# Fitting an antibody to the helices of FliJ

Let's begin with a tryptophan. Its broad ring sits on a helical surface of the flagellar protein FliJ, our target, in the company of a methionine, several leucines and many charged side chains.

Here is the target: MSKFDLLIRLAQDKLDEAAKRMKQAQQAQTQAEATLRQVDAFLADYQQRVLHMAQRGLGVGQWRDARLFLLKLEEARQQQQHELDRCVQRFLLEKQAWLGLRKQLKSYQVLQEREAERLSVRQRKAEQKQMDEFAARISSQDKAE

And here is our starting binder, an antibody Fv: VH: QVQLQESGPGLVKPSETLSLTCTVSGFSIRYAFWHWVRQAPGKGLEWLGVILDSILTNYNTPFTSRLTISVDTSKNQFSLKLSSVTAADTAVYYCARQTEDGELHWGQGTLVTVSS VL: EIVLTQSPDFQSVTPKEKVTITCRASQSVGKYLHWYQQKPDQSPKLLIKHASTLASGIPSRFSGSGSGTDFTLTINSLEAEDAATYYCQQDSVLSATFGQGTKLEIK

Here is the predicted structure of the unmutated complex.
Amino acid sequence: MSKFDLLIRLAQDKLDEAAKRMKQAQQAQTQAEATLRQVDAFLADYQQRVLHMAQRGLGVGQWRDARLFLLKLEEARQQQQHELDRCVQRFLLEKQAWLGLRKQLKSYQVLQEREAERLSVRQRKAEQKQMDEFAARISSQDKAE
Amino acid sequence: QVQLQESGPGLVKPSETLSLTCTVSGFSIRYAFWHWVRQAPGKGLEWLGVILDSILTNYNTPFTSRLTISVDTSKNQFSLKLSSVTAADTAVYYCARQTEDGELHWGQGTLVTVSS
Amino acid sequence: EIVLTQSPDFQSVTPKEKVTITCRASQSVGKYLHWYQQKPDQSPKLLIKHASTLASGIPSRFSGSGSGTDFTLTINSLEAEDAATYYCQQDSVLSATFGQGTKLEIK
């Protein structure tokens, strides 16, 4: 077993956990996007209802109430947009963490490949030396005989 | 060098399932985001979905009910299944690897025609 | 959902002229925007990564700029072989959204 087998396994486990965190961040982003769409739809619907009421005539108090409610809806939309932006940034951070862990795993795999190559070269040299020694014994036997 | 090759039937009947495979060489399927993108004749590029190992997937919204992307690590392949196809699904389908910098490295593409 | 809108959709251009193509994102993508060139019957080819970094092997007449929501691809002296369709692509979220494309023709 290569000394890198344990390191590779541990790095793989960390990489899998980072992928799960990315999945969680993606799910949070999907929820935030859905909520923003719901806020946008409600705002658009309310704006259309206010326009329809204005065509039939609104009193000063009704105009004031409608404007204040529209301002509150715009604040809610802005707050939800900021939440979505936070979810997007959270996903980018988790993606960067995953990339860093993948880079670490790749470096261990390269080191393992280089060690395996060194062992293969050493084995081939040992086999060649063994064959050379065998050939030398055969040559010595022929002279004695 | 990393190479991606799309394969599958070039002709699919309407209402059936389009099935494509991307064979990857020179890179382990486990260690990248893998994408499917298509392009209808004379149209732009349309992203279909992405997969990371068997853990994380995301599909473009219009396709969430019809699209499945999966990975076969033993064959170093990932695949696409798009059910209930119509003529609108006729396109060149590309598989792609997302690099560390986030850009896509593309396969050659394969034309799939949906016709009776 | 991020929508990328390119401008123009089509442009006919005289050789050696400067060409500018824009890409606008519906929400900030930071610098996570890439540009591709696609010629007929070919896969897209990377030109620019991270808004402004020239990809390996791409001529220096290509350049990119921008961050956030507004991005620009520039070809400083158009060559005949630059006739193609150009796409922007974002990767700031778990998706690979593309712009609708800009087709350049040579007069």
């Amino acid at each position: 077993m290569s000394k890198f087998d344990l390191l590779i396994r541990l790095a793989q486990d960390k990489l899998d956990e980072a992928a799960k965190r990315m999945k969680q961040a993606q799910q949070a982003q999907t929820q935030a996007e859905a909520t923003l769409r719901q806020v946008d739809a409600f705002l658009a619907d309310y704006q259309q209802r206010v326009l329809h009421m204005a065509q039939r005539g609104l009193g000063v108090g009704q105009w004031r109430d409608a404007r204040l409610f529209l301002l509150k809806l715009e604040e809610a939309r802005q707050q939800q947009q900021h939440e979505l932006d936070r979810c997007v940034q959270r996903f980018l951070l988790e993606k960067q963490a995953w990339l860093g862990l993948r880079k670490q795993l790749k470096s261990y795999q390269v080191l393992q490949e280089r060690e395996a190559e060194r062992l293969s070269v050493r084995q081939r040299k040992a086999e060649q030396k063994q064959m050379d020694e065998f050939a030398a014994r055969i040559s010595s036997q022929d002279k004695a005989e | 060098q990393v190479q991606l090759q799309e394969s599958g039937p070039g002709l699919v009947k309407p209402s059936e399932t389009l099935s494509l495979t991307c064979t990857v060489s020179g890179f382990s399927i486990r260690y990248a985001f893998w994408h499917w993108v298509r392009q209808a004749p004379g149209k732009g590029l349309e992203w279909l979905g992405v997969i990371l190992d068997s853990i994380l997937t995301n599909y473009n919204t219009p396709f969430t009910s019809r699209l499945t992307i999966s990975v076969d690590t033993s064959k170093n392949q990932f695949s696409l299944k798009l059910s209930s196809v119509t003529a609108a699904d006729t396109a060149v389908y590309y598989c792609a690897r997302q690099t560390e910098d986030g850009e896509l490295h593309w396969g050659q593409g394969t034309l799939v025609t949906v016709s009776s | 959902e991020i929508v990328l809108t390119q401008s123009p959709d089509f442009q006919s251009v005289t050789p050696k002229e400067k060409v500018t193509i824009t890409c606008r994102a519906s929400q900030s993508v930071g610098k996570y925007l890439h540009w591709y060139q696609q010629k007929p019957d070919q896969s897209p080819k990377l030109l620019i990564k991270h808004a402004s970094t020239l990809a390996s092997g791409i001529p220096s007449r290509f350049s990119g700029s921008g961050s956030g929501t507004d991005f620009t691809l520039t070809i400083n002296s158009l060559e005949a072989e630059d006739a193609a369709t150009y796409y922007c692509q974002q990767d700031s979220v778990l998706s690979a959204t593309f712009g609708q494309g800009t087709k350049l023709e040579i007069k």

None of these binders has been made or tested, so every structure and binding effect is a computed prediction. Heavy-chain residues carry the prefix H:, light-chain residues carry L:, and unprefixed residues belong to FliJ. Numbering runs sequentially along each chain. Every round builds on the best design so far, the current lead.

## H:arginine 30 to aspartate, H:leucine 56 to tyrosine, L:serine 92 to methionine

In CDR-H1, H:Arg30 forms a salt bridge with Asp16. In CDR-H2, H:Leu56 rests against Met22 and Lys23, while L:Ser92 in CDR-L3 grazes Phe91 and Leu92.

Set against the starting design, this variant is a weaker predicted binder, and we leave it behind. It has no reliable bound structure. Repulsion between the new aspartate and Asp16 is plausible, but we cannot separate the three substitutions.

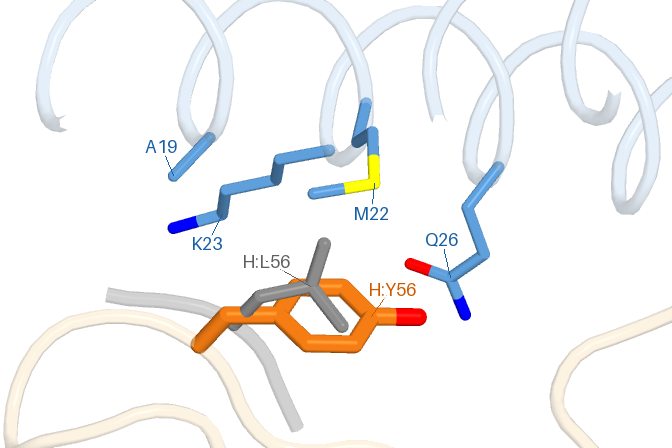
H:leucine 56 to tyrosine is overlaid on the earlier pose, with the old side chain gray, the new one orange, and target Ala19, Met22, Lys23 and Gln26 blue. These views use one predicted model apiece and draw its polar contacts as dashes; a bond that most other predictions lack is treated as absent in the text.

## H:isoleucine 55 to valine

H:Ile55, in CDR-H2, lies across Asp16, Ala19 and Lys20 and makes a backbone hydrogen bond to Lys23.

In this binder, valine reduces predicted binding, so isoleucine stays. Valine is one carbon smaller and may cover the helix less well, though its placement is too uncertain to check.

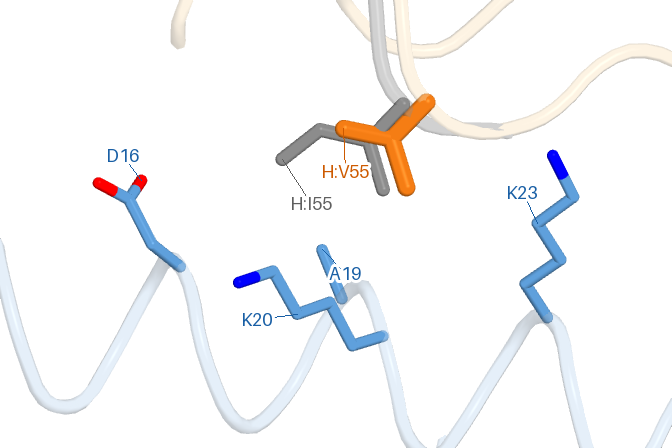
H:isoleucine 55 to valine is shown with target Asp16, Ala19, Lys20 and Lys23.

## L:leucine 94 to glycine

Over in CDR-L3, L:Leu94 leans on Gln26 and Phe91.

We alter it to glycine, and the modelled grip loosens. The current lead stands. No dependable complex emerges, but removing the side chain presumably gives up hydrophobic contact with Phe91 and makes the loop floppier.

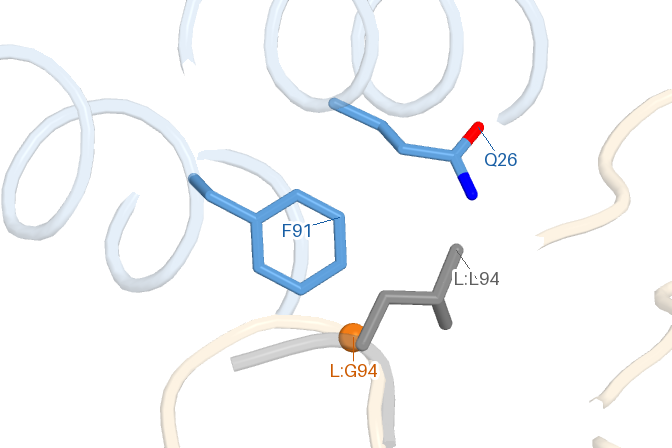
L:leucine 94 to glycine appears beside target Gln26 and Phe91.

## L:tyrosine 32 to asparagine

L:Tyr32, in CDR-L1, sits against Leu92.

For predicted binding, asparagine is harmful, and we keep tyrosine. The new contacts are uncertain, but a short polar amide is probably a poorer partner for leucine than an aromatic ring is.

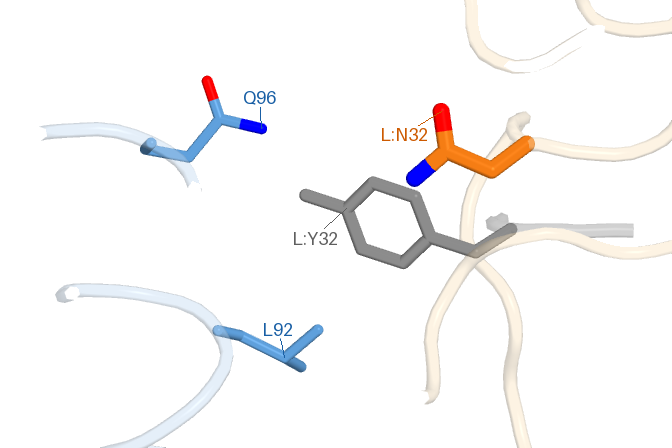
L:tyrosine 32 to asparagine is shown with target Leu92 and Gln96.

## H:isoleucine 55 to leucine

Back to H:Ile55, lying on Asp16, Ala19 and Lys20. This time we keep its volume and move its branch point.

Once leucine is in the sequence, expected affinity is about unchanged, so the current lead stays. Leucine retains Ala19 and the backbone bond to Lys23 but lets go of Asp16 and Lys20. Those two contacts therefore look dispensable.

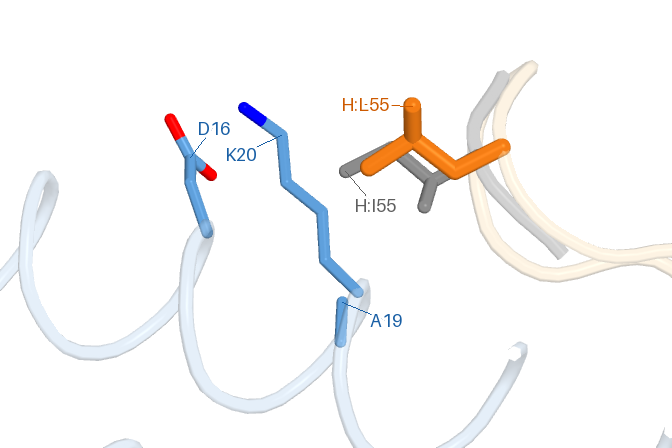
H:isoleucine 55 to leucine appears with target Asp16, Ala19 and Lys20.

## H:alanine 32 to phenylalanine, H:asparagine 58 to tyrosine, L:serine 92 to threonine

H:Ala32, in CDR-H1, only brushes Trp98 and Arg102. H:Asn58, in CDR-H2, lies against Gln26 and hydrogen-bonds to it. L:Ser92 skims Phe91 and Leu92.

Here is the call: predicted binding is down, and we keep none of them. All three add bulk, so crowding is possible, but we have no trustworthy structure to locate it.

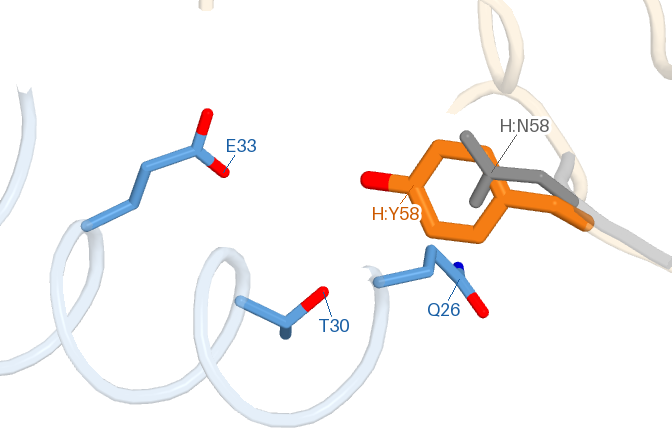
H:asparagine 58 to tyrosine is overlaid on the earlier pose near target Gln26, Thr30 and Glu33.

## H:glutamate 100 to aspartate

Now to CDR-H3, where H:Glu100 lies along Arg102 and forms a salt bridge with it.

Set against the current lead, the aspartate variant is a stronger predicted binder, and we carry it forward. H:Asp100 keeps the salt bridge while its packing shifts to Leu99. The shorter side chain may hold the same charge pair with less flexibility to give up.

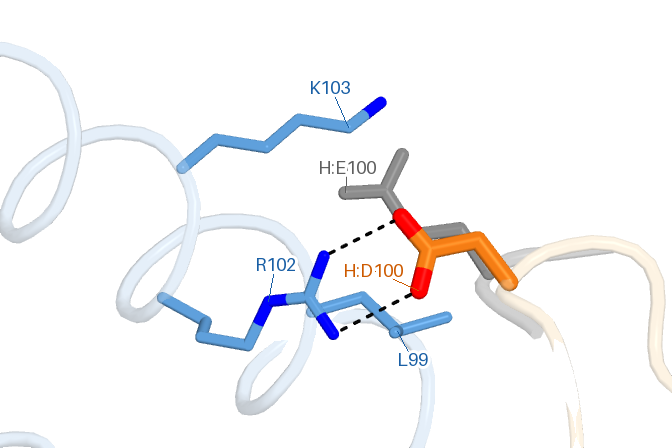
H:glutamate 100 to aspartate is shown with target Leu99, Arg102 and Lys103.

## H:phenylalanine 33 to glycine

H:Phe33, in CDR-H1, nestles against Met22 and Trp98, the tryptophan we began with.

In this binder, glycine sharply reduces predicted binding, and we discard it. The variant cannot be placed with confidence. The likely loss is a ring that buries two hydrophobic target side chains at once.

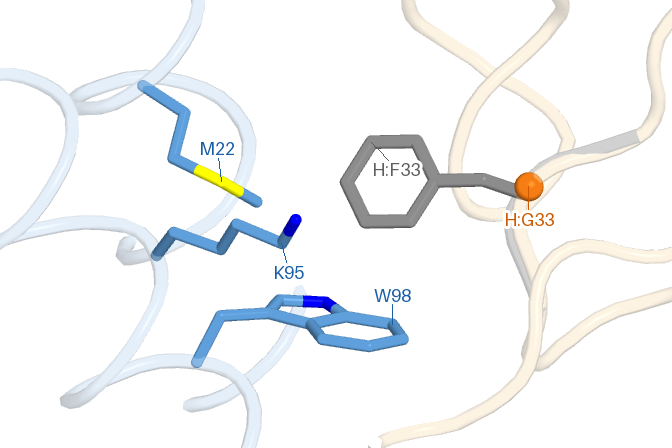
H:phenylalanine 33 to glycine is overlaid on the earlier pose with target Met22, Lys95 and Trp98.

## H:arginine 30 to histidine, H:leucine 52 to methionine, L:valine 93 to leucine

H:Arg30 pairs with Asp16, H:Leu52 in CDR-H2 touches Trp98, and L:Val93 in CDR-L3 meets Gln29 and Val88.

We alter all three, and the modelled grip stays about as it was, so none is adopted. Histidine makes no steady contact, methionine reaches Ala19 as well as Trp98, and leucine moves to Leu92.

The neighbours adjust too. H:Tyr31 now rests on Gln12 and switches its hydrogen bond from there to Asp16. H:Ile55 trades packing against Asp16 for Lys23, and H:Asp53 is no longer close to Asp16's like charge. Gains and losses may simply cancel.

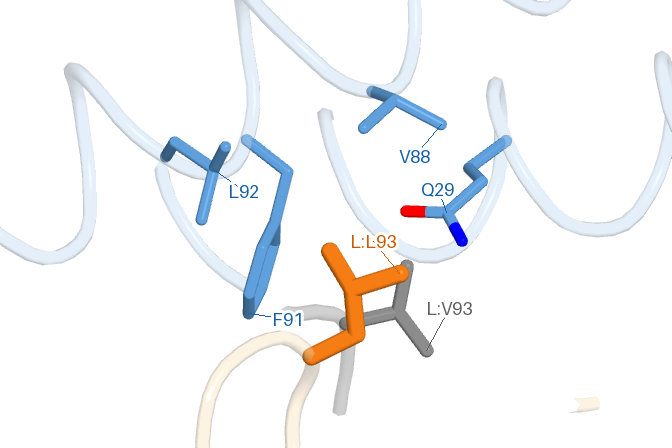
L:valine 93 to leucine appears with target Gln29, Val88, Phe91 and Leu92.

## H:phenylalanine 33 to tyrosine

This round adds a hydroxyl to the ring that contacts Met22 and Trp98.

For predicted binding, the substitution is very harmful, and phenylalanine stays. Without a credible complex we can only infer why: the spot may be too snug for the hydroxyl, or may bury it without a hydrogen-bond partner.

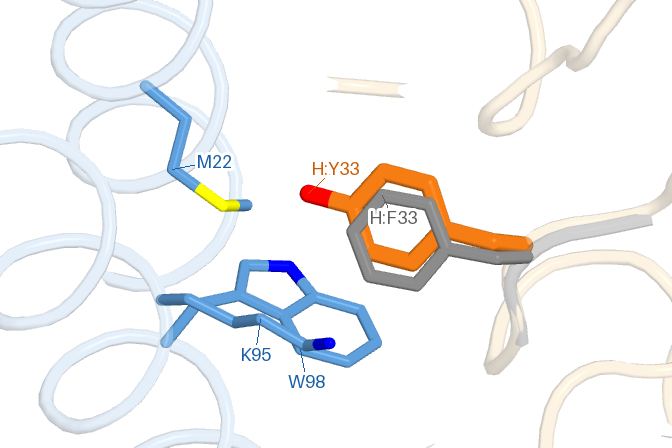
H:phenylalanine 33 to tyrosine is overlaid on the earlier pose with target Met22, Lys95 and Trp98.

## H:phenylalanine 33 to valine, H:aspartate 53 to glutamate, L:leucine 94 to isoleucine

H:Phe33 contacts Met22 and Trp98, H:Asp53 in CDR-H2 sits near Asp16, and L:Leu94 meets Gln26 and Phe91.

Once these substitutions are in, expected affinity is far lower, and we drop them. The binding geometry is unresolved. Losing the ring would fit the earlier results at H:Phe33, although the other two may contribute.

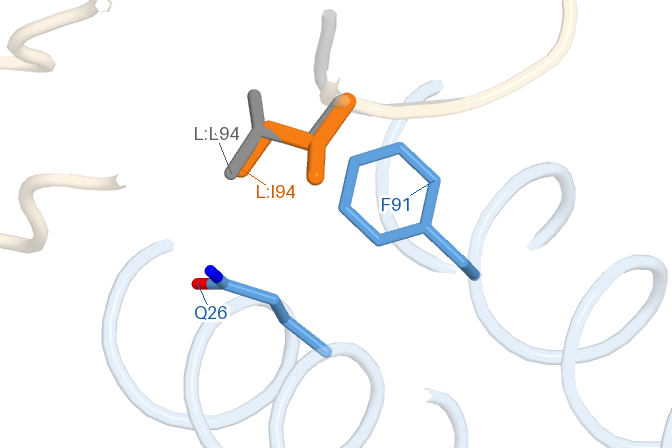
L:leucine 94 to isoleucine is overlaid on the earlier pose beside target Gln26 and Phe91.

## H:tyrosine 31 to phenylalanine, H:phenylalanine 33 to serine, H:asparagine 58 to arginine

H:Tyr31, in CDR-H1, hydrogen-bonds to Gln12, lies against Leu15, Arg102 and Leu105, and makes a backbone hydrogen bond to Arg102. H:Phe33 covers Met22 and Trp98, and H:Asn58 bonds to Gln26.

Here is the call: computed binding is far down, and the current lead holds. No convincing arrangement appears. The H:Phe33 ring is again a suspect, but so are the missing hydroxyl and the added positive charge.

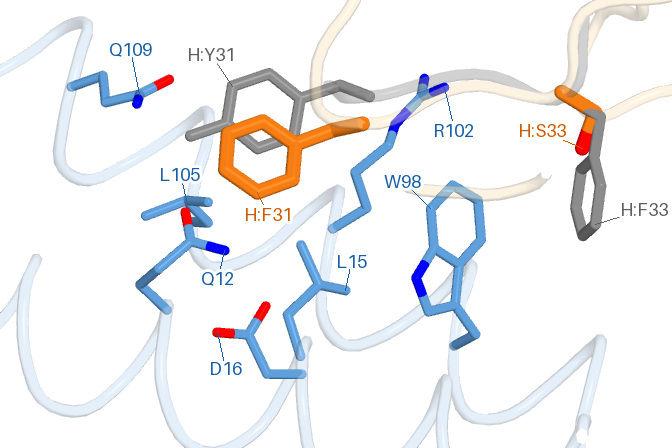
H:tyrosine 31 to phenylalanine and H:phenylalanine 33 to serine are overlaid on the earlier pose among target residues including Gln12, Leu15, Trp98, Arg102 and Leu105.

## H:aspartate 53 to glycine

H:Asp53 holds its negative charge close to that of Asp16, and glycine removes the side chain altogether.

Set against the current lead, this variant is a far weaker predicted binder, so aspartate remains. There is no reliable new structure, and the old contacts don't explain the result. Perhaps aspartate supports a loop shape that glycine lets slip.

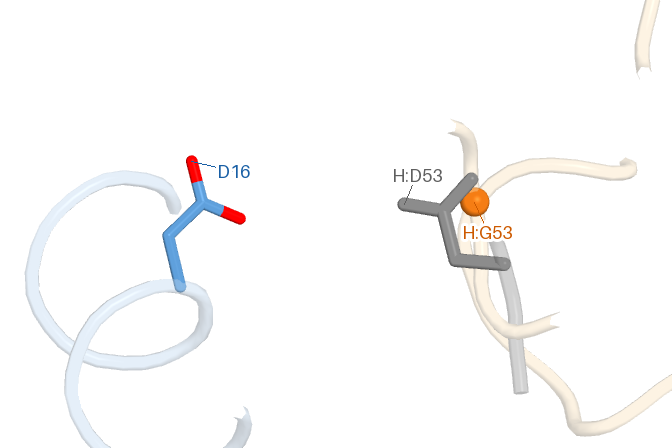
H:aspartate 53 to glycine appears beside target Asp16.

## H:asparagine 58 to aspartate

H:Asn58 hydrogen-bonds to Gln26. Aspartate has nearly the same shape but carries a charge.

In this binder, the substitution boosts predicted binding, and it joins H:Asp100 in the current lead. The partner is still Gln26. A carboxylate may accept that hydrogen bond more strongly, though the contacts alone don't explain the gain.

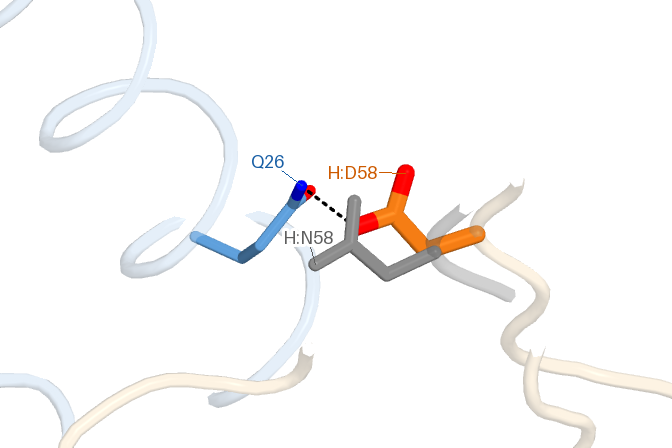
H:asparagine 58 to aspartate is shown with target Gln26.

## H:isoleucine 55 to tyrosine, H:aspartate 58 to serine, L:glutamine 27 to lysine

H:Ile55 covers Asp16, Ala19 and Lys20, and H:Asp58 bonds to Gln26. L:Gln27, in CDR-L1, makes glancing contact with Glu33, Leu84 and Val88.

We alter all three, and the modelled grip loosens greatly, so we set them aside. Tyrosine keeps isoleucine's partners, serine hardly reaches Gln26, and lysine finds no lasting contact.

Elsewhere, H:Tyr31 exchanges its Gln12 hydrogen bond for simple packing and stops lying against Arg102, while L:Tyr32 leaves Leu92. New backbone hydrogen bonds, from H:Thr57 to Gln26 and L:Asp91 to Lys95, apparently fail to compensate. No single substitution can be blamed.

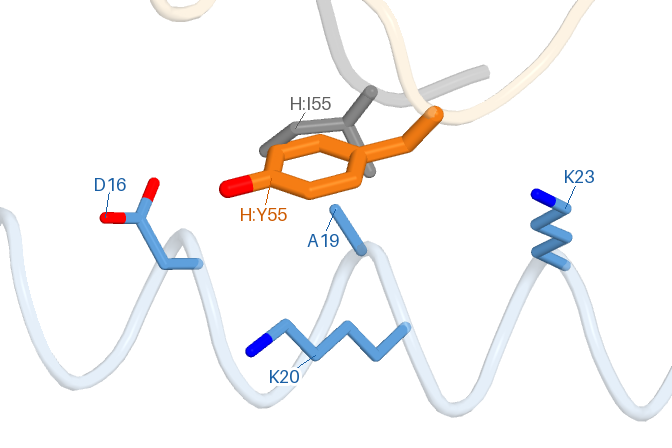
H:isoleucine 55 to tyrosine appears with target Asp16, Ala19, Lys20 and Lys23.

## H:isoleucine 55 to valine, H:aspartate 58 to leucine, H:glutamine 98 to glutamate

Again we have H:Ile55 on Asp16, Ala19 and Lys20, and H:Asp58 bonded to Gln26. H:Gln98, in CDR-H3, just brushes Lys95.

For predicted binding, this combination is beneficial, and it becomes the current lead. Valine settles against Ala19 and Lys23, leucine only grazes Gln26 and Thr30, and glutamate forms a salt bridge with Lys95.

That bridge is a tempting explanation, since valine alone lowered predicted binding earlier and leucine gives up a hydrogen bond. But glutamate is never tried alone, so the credit stays with the trio.

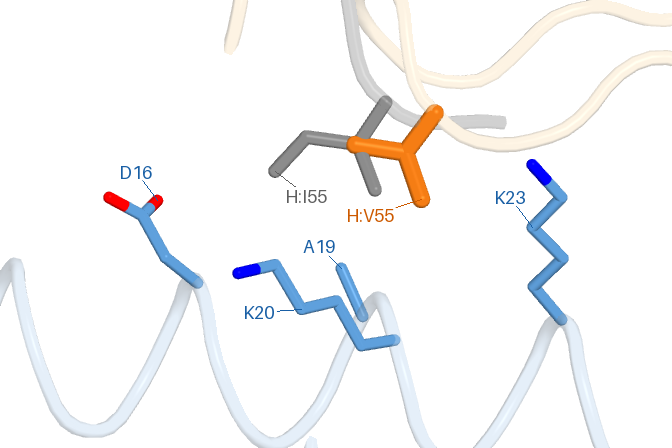
H:isoleucine 55 to valine is shown with target Asp16, Ala19, Lys20 and Lys23.

## The substitutions together

That design is our overall best, carrying H:Val55, H:Leu58, H:Glu98 and H:Asp100. It is predicted to bind far better than the start, with moderate confidence in the modelled interface.

Here is its sequence: VH: QVQLQESGPGLVKPSETLSLTCTVSGFSIRYAFWHWVRQAPGKGLEWLGVILDSVLTLYNTPFTSRLTISVDTSKNQFSLKLSSVTAADTAVYYCARETDDGELHWGQGTLVTVSS VL: EIVLTQSPDFQSVTPKEKVTITCRASQSVGKYLHWYQQKPDQSPKLLIKHASTLASGIPSRFSGSGSGTDFTLTINSLEAEDAATYYCQQDSVLSATFGQGTKLEIK

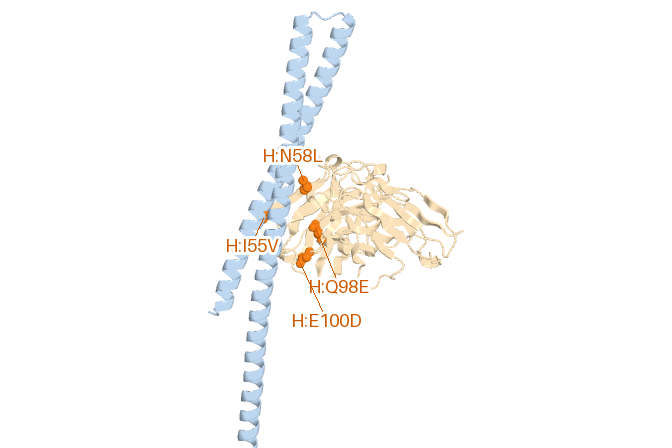
The whole final complex shows FliJ in pale blue and the binder in pale orange, with side chains that differ from the start as orange spheres.

So what does FliJ want from a binder? The predictions favor a hydrophobic centre, with H:Phe33 against Met22, Lys95 and Trp98, flanked by H:Leu52 on Trp98 and H:Leu56 on Met22 and Lys23. H:Tyr31 extends that surface and bonds to Gln12. On the light chain, they favor keeping L:Leu94 against Phe91 and the ring of L:Tyr32.

Around that centre, they favor complementary charges: a short acid at H:100 for Arg102 and, with less direct support, H:Glu98 for Lys95. H:Arg30 pairs with Asp16, although one combination replaces it at no evident cost. H:55 suits an aliphatic side chain over Ala19, its best size depending on context. At H:58, aspartate is preferred to asparagine, yet the best design manages without that position's hydrogen bond.

Above all, the predictions argue against removing the H:Phe33 ring or adding a hydroxyl to it. They also disfavor glycine at L:94 and, strongly, at H:53, even though it removes an apparent charge repulsion there.